# A nanobody against the transcriptional regulator YodB: effects of single edits on the predicted interface

The target was YodB, an HTH-type transcriptional regulator from Pirellulaceae; the chain modelled may be one domain of it. The binder was a nanobody of 113 residues. Both chains are numbered sequentially, so binder positions do not follow an antibody numbering scheme.

Target sequence: MSPNENRSDCPVASALDLLGDRWTLLIVRDIVLGQRFAYTEIGADEGIATNVLSNRLERLVCAEVIEQFQHPTDKRRRAYLPTEKGISLVRVLVELLVWGDAHTSATSGAEFAAAIRKDRETMIAHLEAKARQSVEEFHNQQ

Starting binder sequence: EVQLVESGGGVVQPGGSLRLSCVASRITSGLVIMAWYRQTPGNQRDWLATITFGGITDYADSVKGRFTVSRDNAKNTVYLQMNSLRPEDTALYYCRDLLGWYWGQGTLVTVSS

Co-folded model of the target and the binder:
């Protein structure tokens, strides 16, 4: 973010410059919580146009939230794995899910949100551990 | 692909007990959060119980005190112990992986005299 822009340097504003559109956090959700590493799996349930998906993946790679690798079974395809920076977004996604369940007309995820409310820190730790293990398993198949 | 298979359903007298099992296959990192539901014909699936990887449980009021959910992480298995069964507990029982959006096939429980 340029210091000469007419915009605050608040960390929330800075985070939104990367994450603050309709698609970017859904892409992160699919990769980090869903372990959907192949391009064709990412955002499949959300109706994201291919040019938008590709643009957002590139931005996330440049920001080191995810890392691009050759797909293990098809060398012409790319896989996208979360970095530790990307995995740190589990907590952000969890808080967004809990807020969305409480304050919007969302119709799914209520039981998951309730479980989070009862034991938030344990659930976040397990989601982070699952993401890390899945990255290890990807690399061990190379 | 992940596959969930329920078992342990059957016919039991009122006041009886059954233990349902839900076995997950093709899971590499284990199950984070699992839930049990039941369904009667013509109705939506009703949530009954939830268990987290850490063993935190929650129950619908209709089954609290009678049903107990548990898990064996080494076997990728979740259980529903159902005690003091009543005719209104007659239903098709499902397990669900709440993170991965997977359902099992269901197991039938019939409570009748």
């Amino acid at each position: 973010m340029s210091p000469n822009e007419n915009r605050s340097d608040c960390p929330v504003a800075s985070a939104l410059d990367l994450l603050g559109d309709r698609w970017t956090l859904l892409i992160v959700r699919d990769i980090v919580l869903g372990q959907r590493f192949a391009y064709t799996e990412i955002g499949a349930d959300e109706g994201i146009a291919t040019n938008v998906l590709s643009n957002r993946l590139e931005r996330l790679v440049c920001a080191e939230v995810i890392e691009q690798f050759q797909h293990p079974t098809d060398k012409r395809r790319r896989a996208y794995l979360p970095t530790e920076k990307g995995i740190s977004l589990v907590r952000v996604l969890v808080e967004l899910l809990v807020w969305g369940d409480a304050h919007t007309s969302a119709t799914s995820g209520a039981e998951f949100a309730a479980a989070i409310r009862k034991d938030r820190e344990t659930m976040i730790a397990h989601l982070e551990a699952k993401a890390r293990q899945s990255v290890e398993e990807f690399h061990n198949q190379q | 692909e992940v596959q969930l298979v329920e078992s342990g359903g059957g016919v039991v007298q009122p006041g009886g007990s059954l233990r349902l099992s839900c076995v997950a296959s093709r899971i590499t990192s284990g199950l984070v959060i699992m839930a049990w539901y039941r369904q009667t014909p013509g109705n939506q699936r009703d949530w009954l119980a939830t268990i987290t990887f850490g063993g935190i449980t929650d129950y619908a009021d209709s089954v609290k005190g009678r049903f107990t959910v548990s898990r064996d992480n080494a076997k990728n298995t979740v259980y529903l112990q159902m005690n003091s069964l009543r005719p209104e507990d007659t239903a098709l029982y499902y397990c669900r992986d709440l993170l991965g959006w997977y359902w099992g096939q269901g197991t039938l429980v019939t409570v009748s005299s």

Structures and outcomes alike were computed, not measured in any assay.

In the starting model, the binder lay across target helices. CDR1 residue Ile33 sat against target Phe112, Ala115 and Met123, while Thr28 hydrogen-bonded to target Glu137. In CDR2, Thr52 contacted Met123, Phe53 contacted His126, and Asp58 paired with Lys118. CDR3 residues Leu98 and Leu99 reached Glu111, Phe112 and Leu127. Framework residues Tyr37 and Trp47 both met Glu111. This design was the first baseline.

## 1. D58N

Asp58, in CDR2, lay against target Lys118 and formed a salt bridge with it. The edit kept the side chain's size but removed its charge. The predicted binding call for D58N was no change, and the baseline stood. Asn58 stayed against Lys118 without the salt bridge, while the backbone of binder Thr57 gained a hydrogen bond to the same lysine. That new bond may have offset the lost charge pairing.

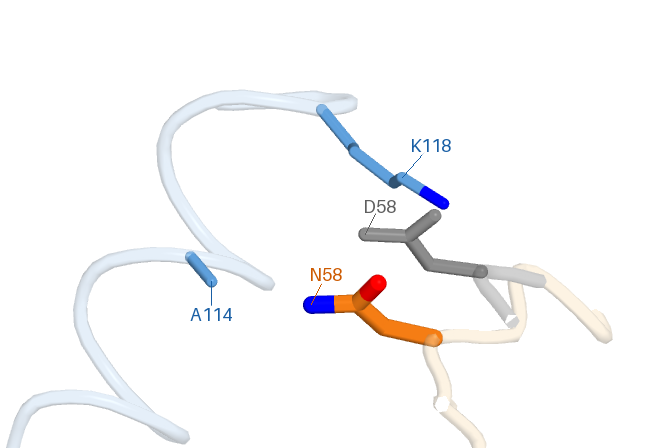
Close-up of D58N with target residues Ala114 and Lys118; the old side chain is gray, the new one orange and the target's residues blue. These views use one predicted model apiece and draw its polar contacts as dashes; the text follows the consensus of the predictions, so the two can differ.

## 2. I33K

Ile33, in CDR1, rested on target Phe112, Ala115 and Met123, a largely hydrophobic patch. The edit put a long, positively charged side chain there. The I33K variant looked like a step backward in predicted binding, and the baseline was kept. Lys33 had no reliably modelled position, so its contacts could not be compared. A likely reason is the cost of burying a charge among nonpolar side chains.

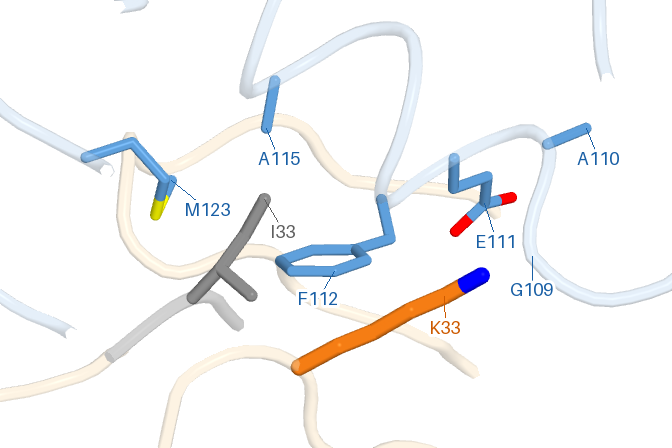
Close-up of I33K with target residues Gly109, Ala110, Glu111, Phe112, Ala115 and Met123.

## 3. S29I

Ser29, in CDR1, sat against target Lys130. The edit replaced this small polar residue with a larger, hydrophobic one. With S29I, the binder was predicted to hold the target less firmly, so the edit was dropped. The model did not place Ile29 dependably. The surroundings, Lys130, Gln133 and Ser134, are polar or charged, and probably offered a bulky hydrophobic side chain little in return.

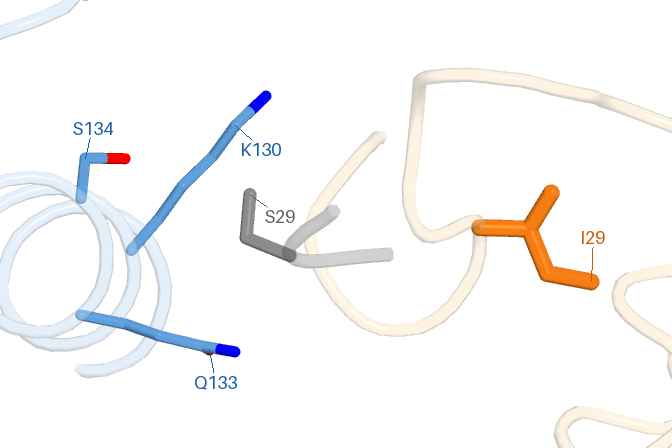
Close-up of S29I, with the variant laid onto the earlier design's pose, and target residues Lys130, Gln133 and Ser134.

## 4. I33M

This variant returned to Ile33 and its contacts with target Phe112, Ala115 and Met123. Methionine is also hydrophobic, but unbranched and more flexible. Predicted binding went down with I33M, and the baseline was unchanged. Met33 could not be positioned with confidence, so the contacts do not explain the result. Hydrophobicity alone was evidently not enough in the model; the side chain's shape may matter too.

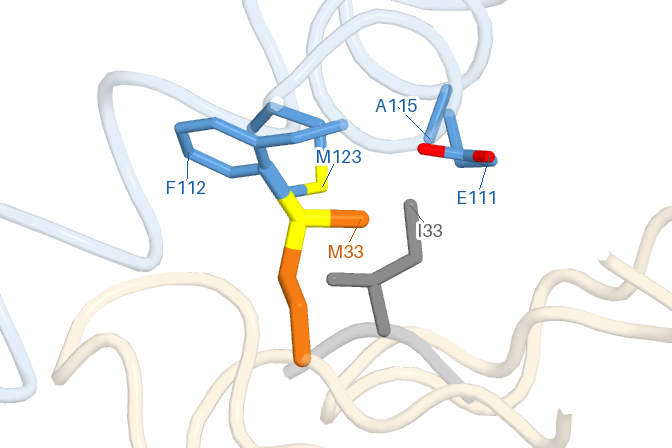
Close-up of I33M with target residues Glu111, Phe112, Ala115 and Met123.

## 5. S29V

Ser29 still sat against target Lys130 in the baseline. Valine is smaller than isoleucine but equally lacking in polar groups. Taking on S29V was predicted to bring a loss of binding, and the edit was not carried forward. Val29 had no trustworthy placement. As with S29I, a hydrophobic side chain was probably a poor match for the polar surroundings, even at this more modest size.

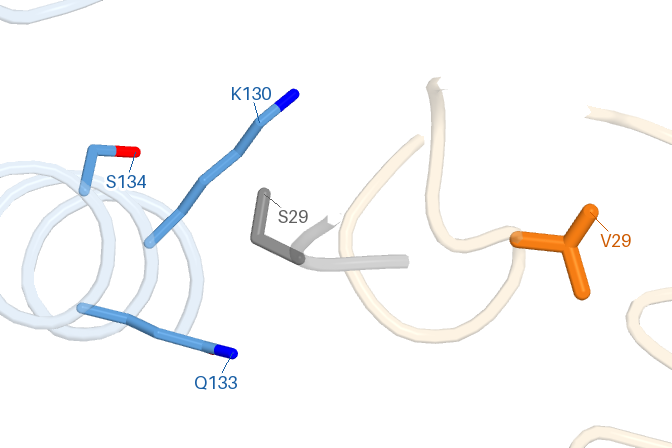
Close-up of S29V, with the variant laid onto the earlier design's pose, and target residues Lys130, Gln133 and Ser134.

## 6. W101R

Trp101, in CDR3, made only slight contact with target Ser108. The edit exchanged a large aromatic side chain for a long, positively charged one. The predicted binding call for W101R was a gain, and the edit entered the baseline. Arg101 formed salt bridges with target Asp30, Asp45 and Glu46, although it also lay near the like-charged Arg29 and Arg36. Elsewhere, Leu99 reached Leu33, the backbones of Thr57 and Gly100 bonded to Lys118 and Arg36, and Ile33 lost Met123. Pairing with the acidic cluster was the likeliest source of the gain.

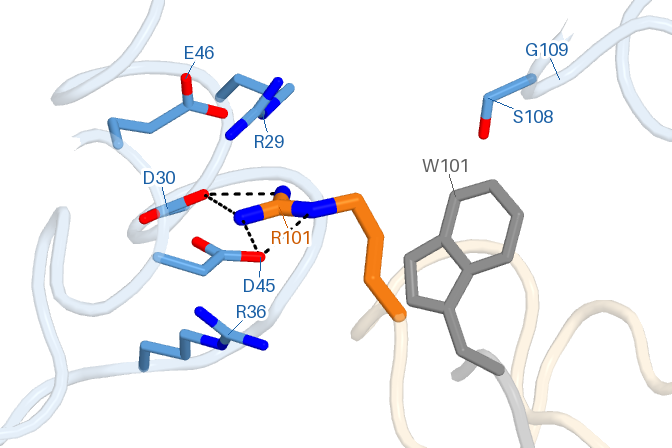
Close-up of W101R with target residues Arg29, Asp30, Arg36, Asp45, Glu46, Ser108 and Gly109.

## 7. T50Q

Thr50, in CDR2, only grazed target Glu111. The edit introduced a longer polar side chain. The T50Q variant looked like a large step backward in predicted binding, and the baseline remained the W101R design. Gln50 was not modelled in a dependable position, so contacts cannot account for the size of the drop. The added length may simply have been hard to accommodate.

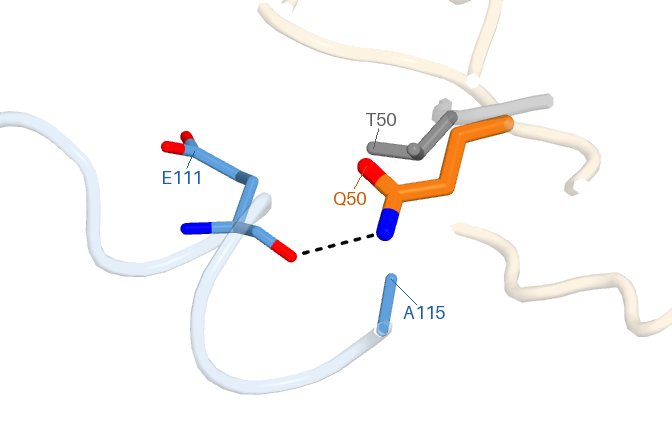
Close-up of T50Q with target residues Glu111 and Ala115.

## 8. I27Y

Ile27, near the start of CDR1, made a marginal contact with target Lys130. The edit supplied a larger, aromatic side chain with a hydroxyl group. With I27Y, the binder was predicted to hold the target about as firmly as before, and the baseline stayed put. Tyr27 found no lasting contact, and binder Tyr37 no longer rested on target Glu111. Ile27 contributed so little directly that its replacement probably had little to disturb.

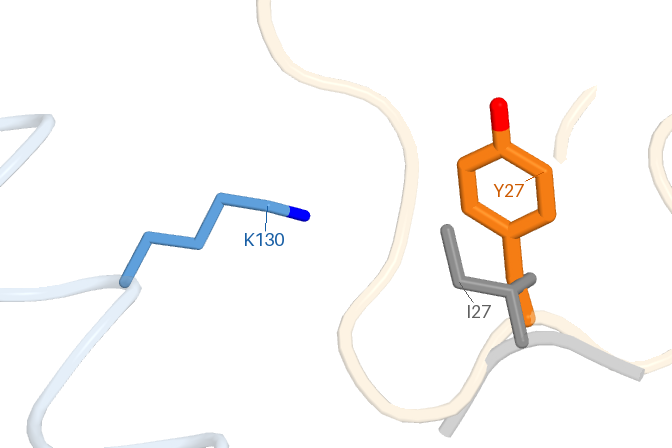
Close-up of I27Y with target residue Lys130.

## 9. I33Y

In the W101R baseline, Ile33 rested on target Phe112. Tyrosine brought an aromatic ring and a polar hydroxyl to the same spot. Predicted binding went down sharply with I33Y, and the edit was rejected. No reliable placement emerged for Tyr33. The larger side chain may have been too big for the space that isoleucine filled.

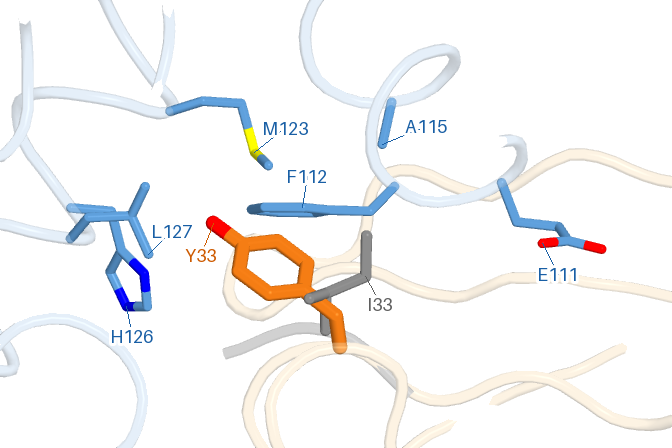
Close-up of I33Y with target residues Glu111, Phe112, Ala115, Met123, His126 and Leu127.

## 10. S29G

In this baseline, Ser29 hydrogen-bonded to target Ser134. Glycine removed the side chain altogether. Taking on S29G was predicted to give a large improvement in binding, and the edit joined W101R in the baseline. The backbone of Gly29 now bonded to target Glu137, while Thr28 bonded to Ser134 and, through its backbone, to Lys130. Binder Glu1 also came near the like-charged Glu41. Without a side chain, CDR1 could probably settle closer to the helix.

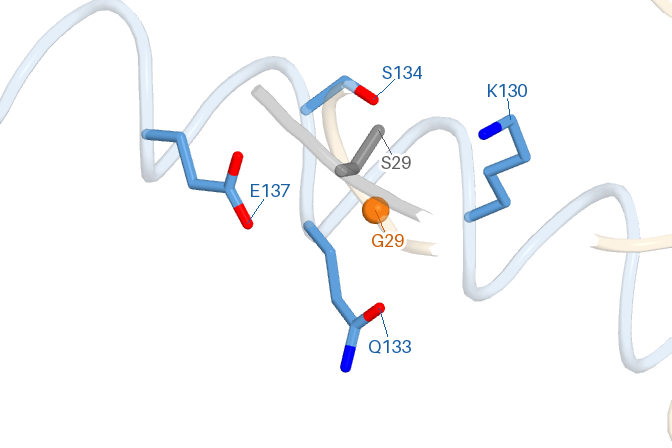
Close-up of S29G with target residues Lys130, Gln133, Ser134 and Glu137.

## 11. D58N

The first edit was tried again, now on the W101R/S29G baseline, where Asp58 still formed its salt bridge with target Lys118. This time the predicted binding call for D58N was a loss, and Asp58 was retained. Asn58 had only faint contact with Ala114 and Lys118. No new hydrogen bond accompanied the change, unlike in the first variant, so the missing charge pairing may have gone uncompensated.

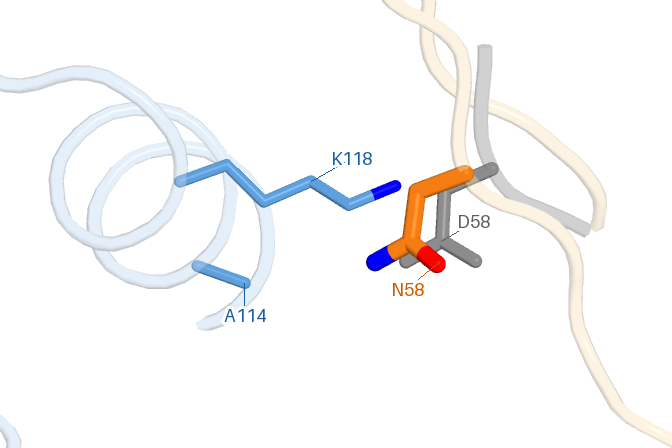
Close-up of D58N with target residues Ala114 and Lys118.

## 12. I27S

Ile27 lightly touched target Lys130 and Glu137. The edit made this side chain smaller and polar. The I27S variant looked like a step backward in predicted binding, leaving the baseline as it was. Ser27 kept only the slight contact with Lys130. Thr28, Ile33 and Ile56 gained contacts with Glu137, Ala115 and Lys118, but Gly29 lost its backbone bond to Glu137 and Tyr102 came away from Arg36. The smaller side chain may have supported CDR1 less well.

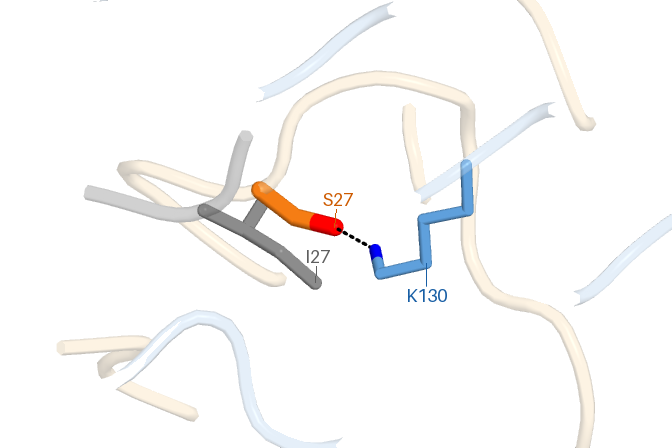
Close-up of I27S with target residue Lys130.

## 13. V32S

Val32, in CDR1, lay against target His126 and Lys130. The edit substituted a smaller, polar side chain. With V32S, the binder was predicted to hold the target more firmly, and the edit was added to the baseline. Ser32 itself touched Lys130 only lightly. However, the backbone of Gly29 gained a bond to Ser134, and Phe53 reached Leu127 and Lys130, while Leu99 lost Leu33. A small polar residue was probably the better match for this polar, partly charged edge.

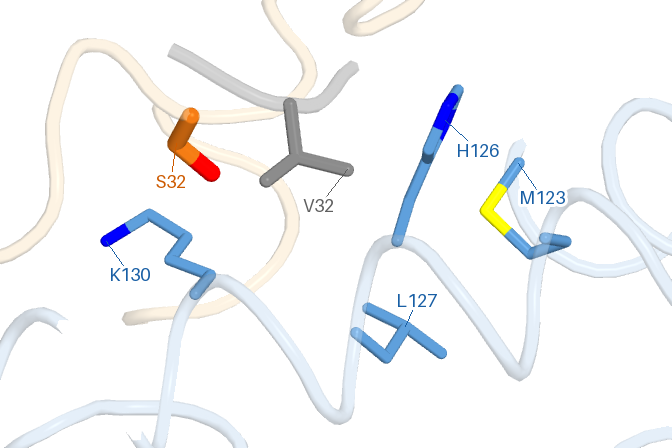
Close-up of V32S with target residues Met123, His126, Leu127 and Lys130.

## 14. L99G

Leu99, in CDR3, sat against target Phe112, Leu127 and Lys130. Glycine gave up that side chain and its hydrophobic contacts. Predicted binding went up with L99G, and the baseline took on a fourth edit. Gly99 only brushed Leu33 and Phe112. In exchange, the side chain of Tyr102 hydrogen-bonded to the backbone of Gly34 and rested on that residue, and Ser32 settled against Lys130; Phe53 lost its Lys130 contact. Removing the bulk may have let CDR3 adopt a better fit.

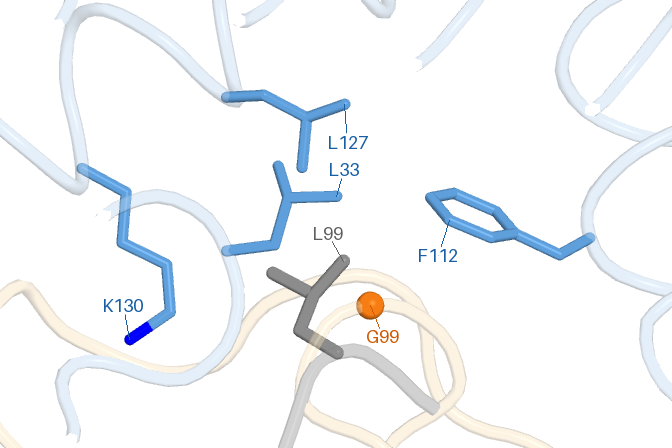
Close-up of L99G with target residues Leu33, Phe112, Leu127 and Lys130.

## 15. T52I

Thr52, in CDR2, rested on target Met123. The edit exchanged its hydroxyl for a larger hydrophobic side chain. Taking on T52I was predicted to bring a loss of binding, and Thr52 was kept. Ile52 still met Met123, and Asp58 gained contact with Lys118. These contacts do not explain the decline.

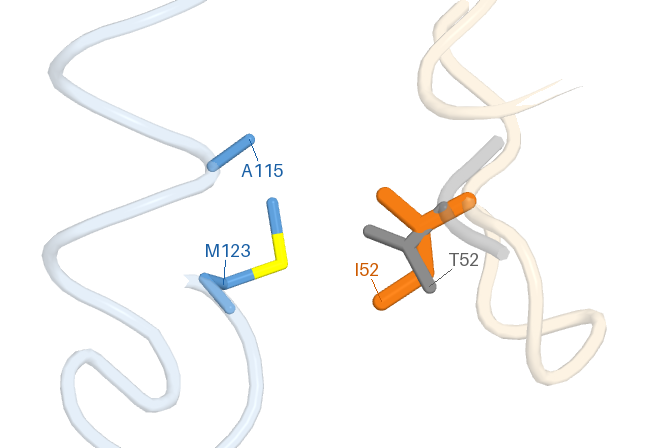
Close-up of T52I with target residues Ala115 and Met123.

## 16. G29Q

The backbone of Gly29 was bonded to target Ser134 and Glu137. Glutamine restored a side chain here, longer than the original serine. The predicted binding call for G29Q was a loss, so glycine stayed. Gln29 made slight contact with Gln35 and Lys130, but both backbone bonds disappeared, as did those of Thr28 to Lys130 and Ser134. New contacts from Ile33, Thr52 and Ile56 did not make up the difference. The long side chain probably kept CDR1 from its close approach.

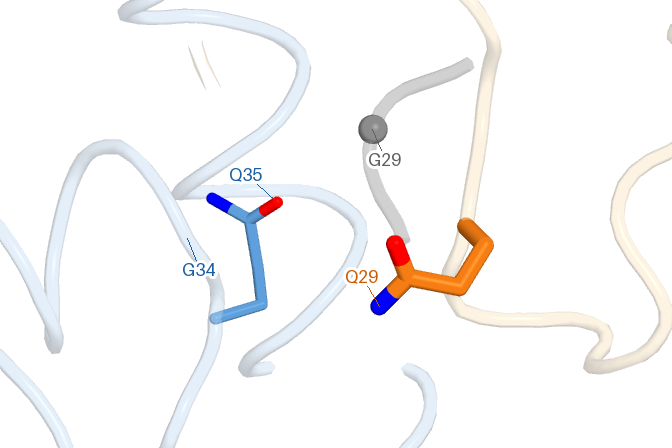
Close-up of G29Q, with the old binder laid onto the new pose, and target residues Gly34 and Gln35.

## 17. T57W

Thr57, in CDR2, had a glancing contact with target Lys118. The edit introduced a very large aromatic side chain. The T57W variant looked like a step backward in predicted binding, and the baseline did not change. Trp57 touched Lys118 no more than threonine had. The added bulk gained no visible contact, but the contacts do not show why binding should fall.

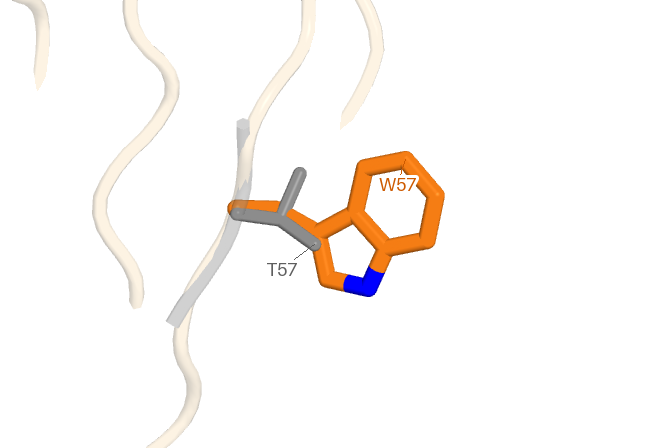
Close-up of T57W, in which no target residue is close enough to be drawn.

## 18. I33V

Ile33 lay against target Phe112 and Met123. Valine is slightly smaller but, like isoleucine, branched and hydrophobic. With I33V, the binder was predicted to hold the target about as firmly as before, and the baseline kept Ile33. Val33 retained Met123 but lost Phe112, while Phe53 gained Lys130. The similar shape and character of the two side chains probably explain the small effect.

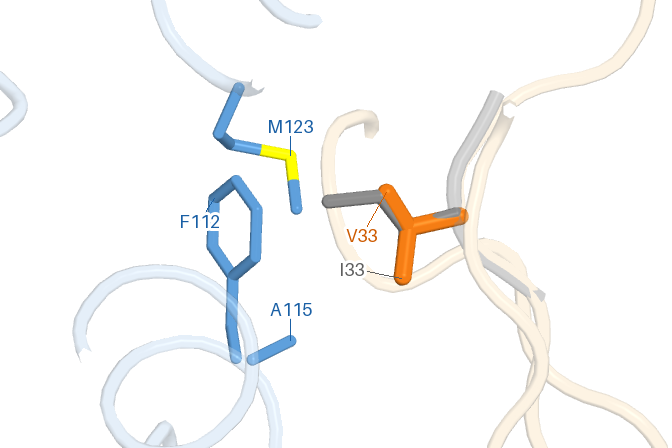
Close-up of I33V with target residues Phe112, Ala115 and Met123.

## The best design

The best design carried W101R/S29G/V32S/L99G and was predicted to bind far better than the starting design.

Final binder sequence: EVQLVESGGGVVQPGGSLRLSCVASRITGGLSIMAWYRQTPGNQRDWLATITFGGITDYADSVKGRFTVSRDNAKNTVYLQMNSLRPEDTALYYCRDLGGRYWGQGTLVTVSS

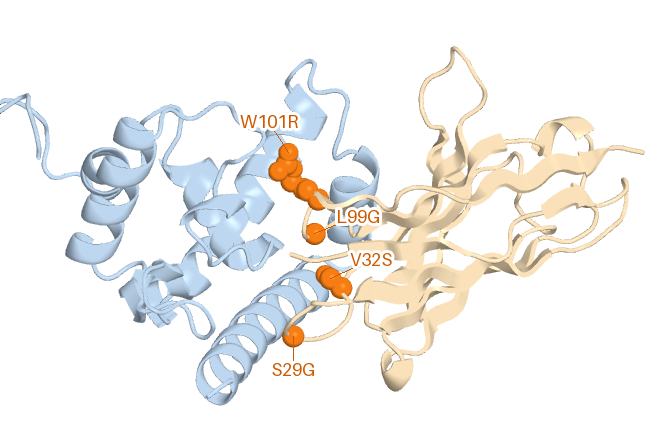
The whole final complex, with the target pale blue, the binder pale orange and the side chains that differ from the start shown as orange spheres.

## What this target wants from a binder

The predictions favored a compact, branched hydrophobic residue at binder position 33, facing target Phe112 and Met123. Isoleucine and valine served about equally; lysine, methionine and tyrosine did not.

At position 29, they favored glycine, whose backbone met target Ser134 and Glu137. Every larger side chain tried there fared worse than the baseline it was tested on, serine or glycine. Serine was preferred to valine at position 32, beside Lys130.

In CDR3, arginine at position 101 suited the acidic cluster of Asp30, Asp45 and Glu46. Glycine at position 99 was favored despite lost hydrophobic contacts, perhaps because Tyr102 could then engage Gly34.

Asp58 is best kept opposite Lys118, though its removal mattered in only one of two settings. Position 27 tolerated tyrosine but not serine. The larger replacements tried at Thr50, Thr52 and Thr57 were all unfavorable, most severely at Thr50, for reasons the contacts leave unclear. Overall, the predictions favored matched charge and close backbone approach over added bulk.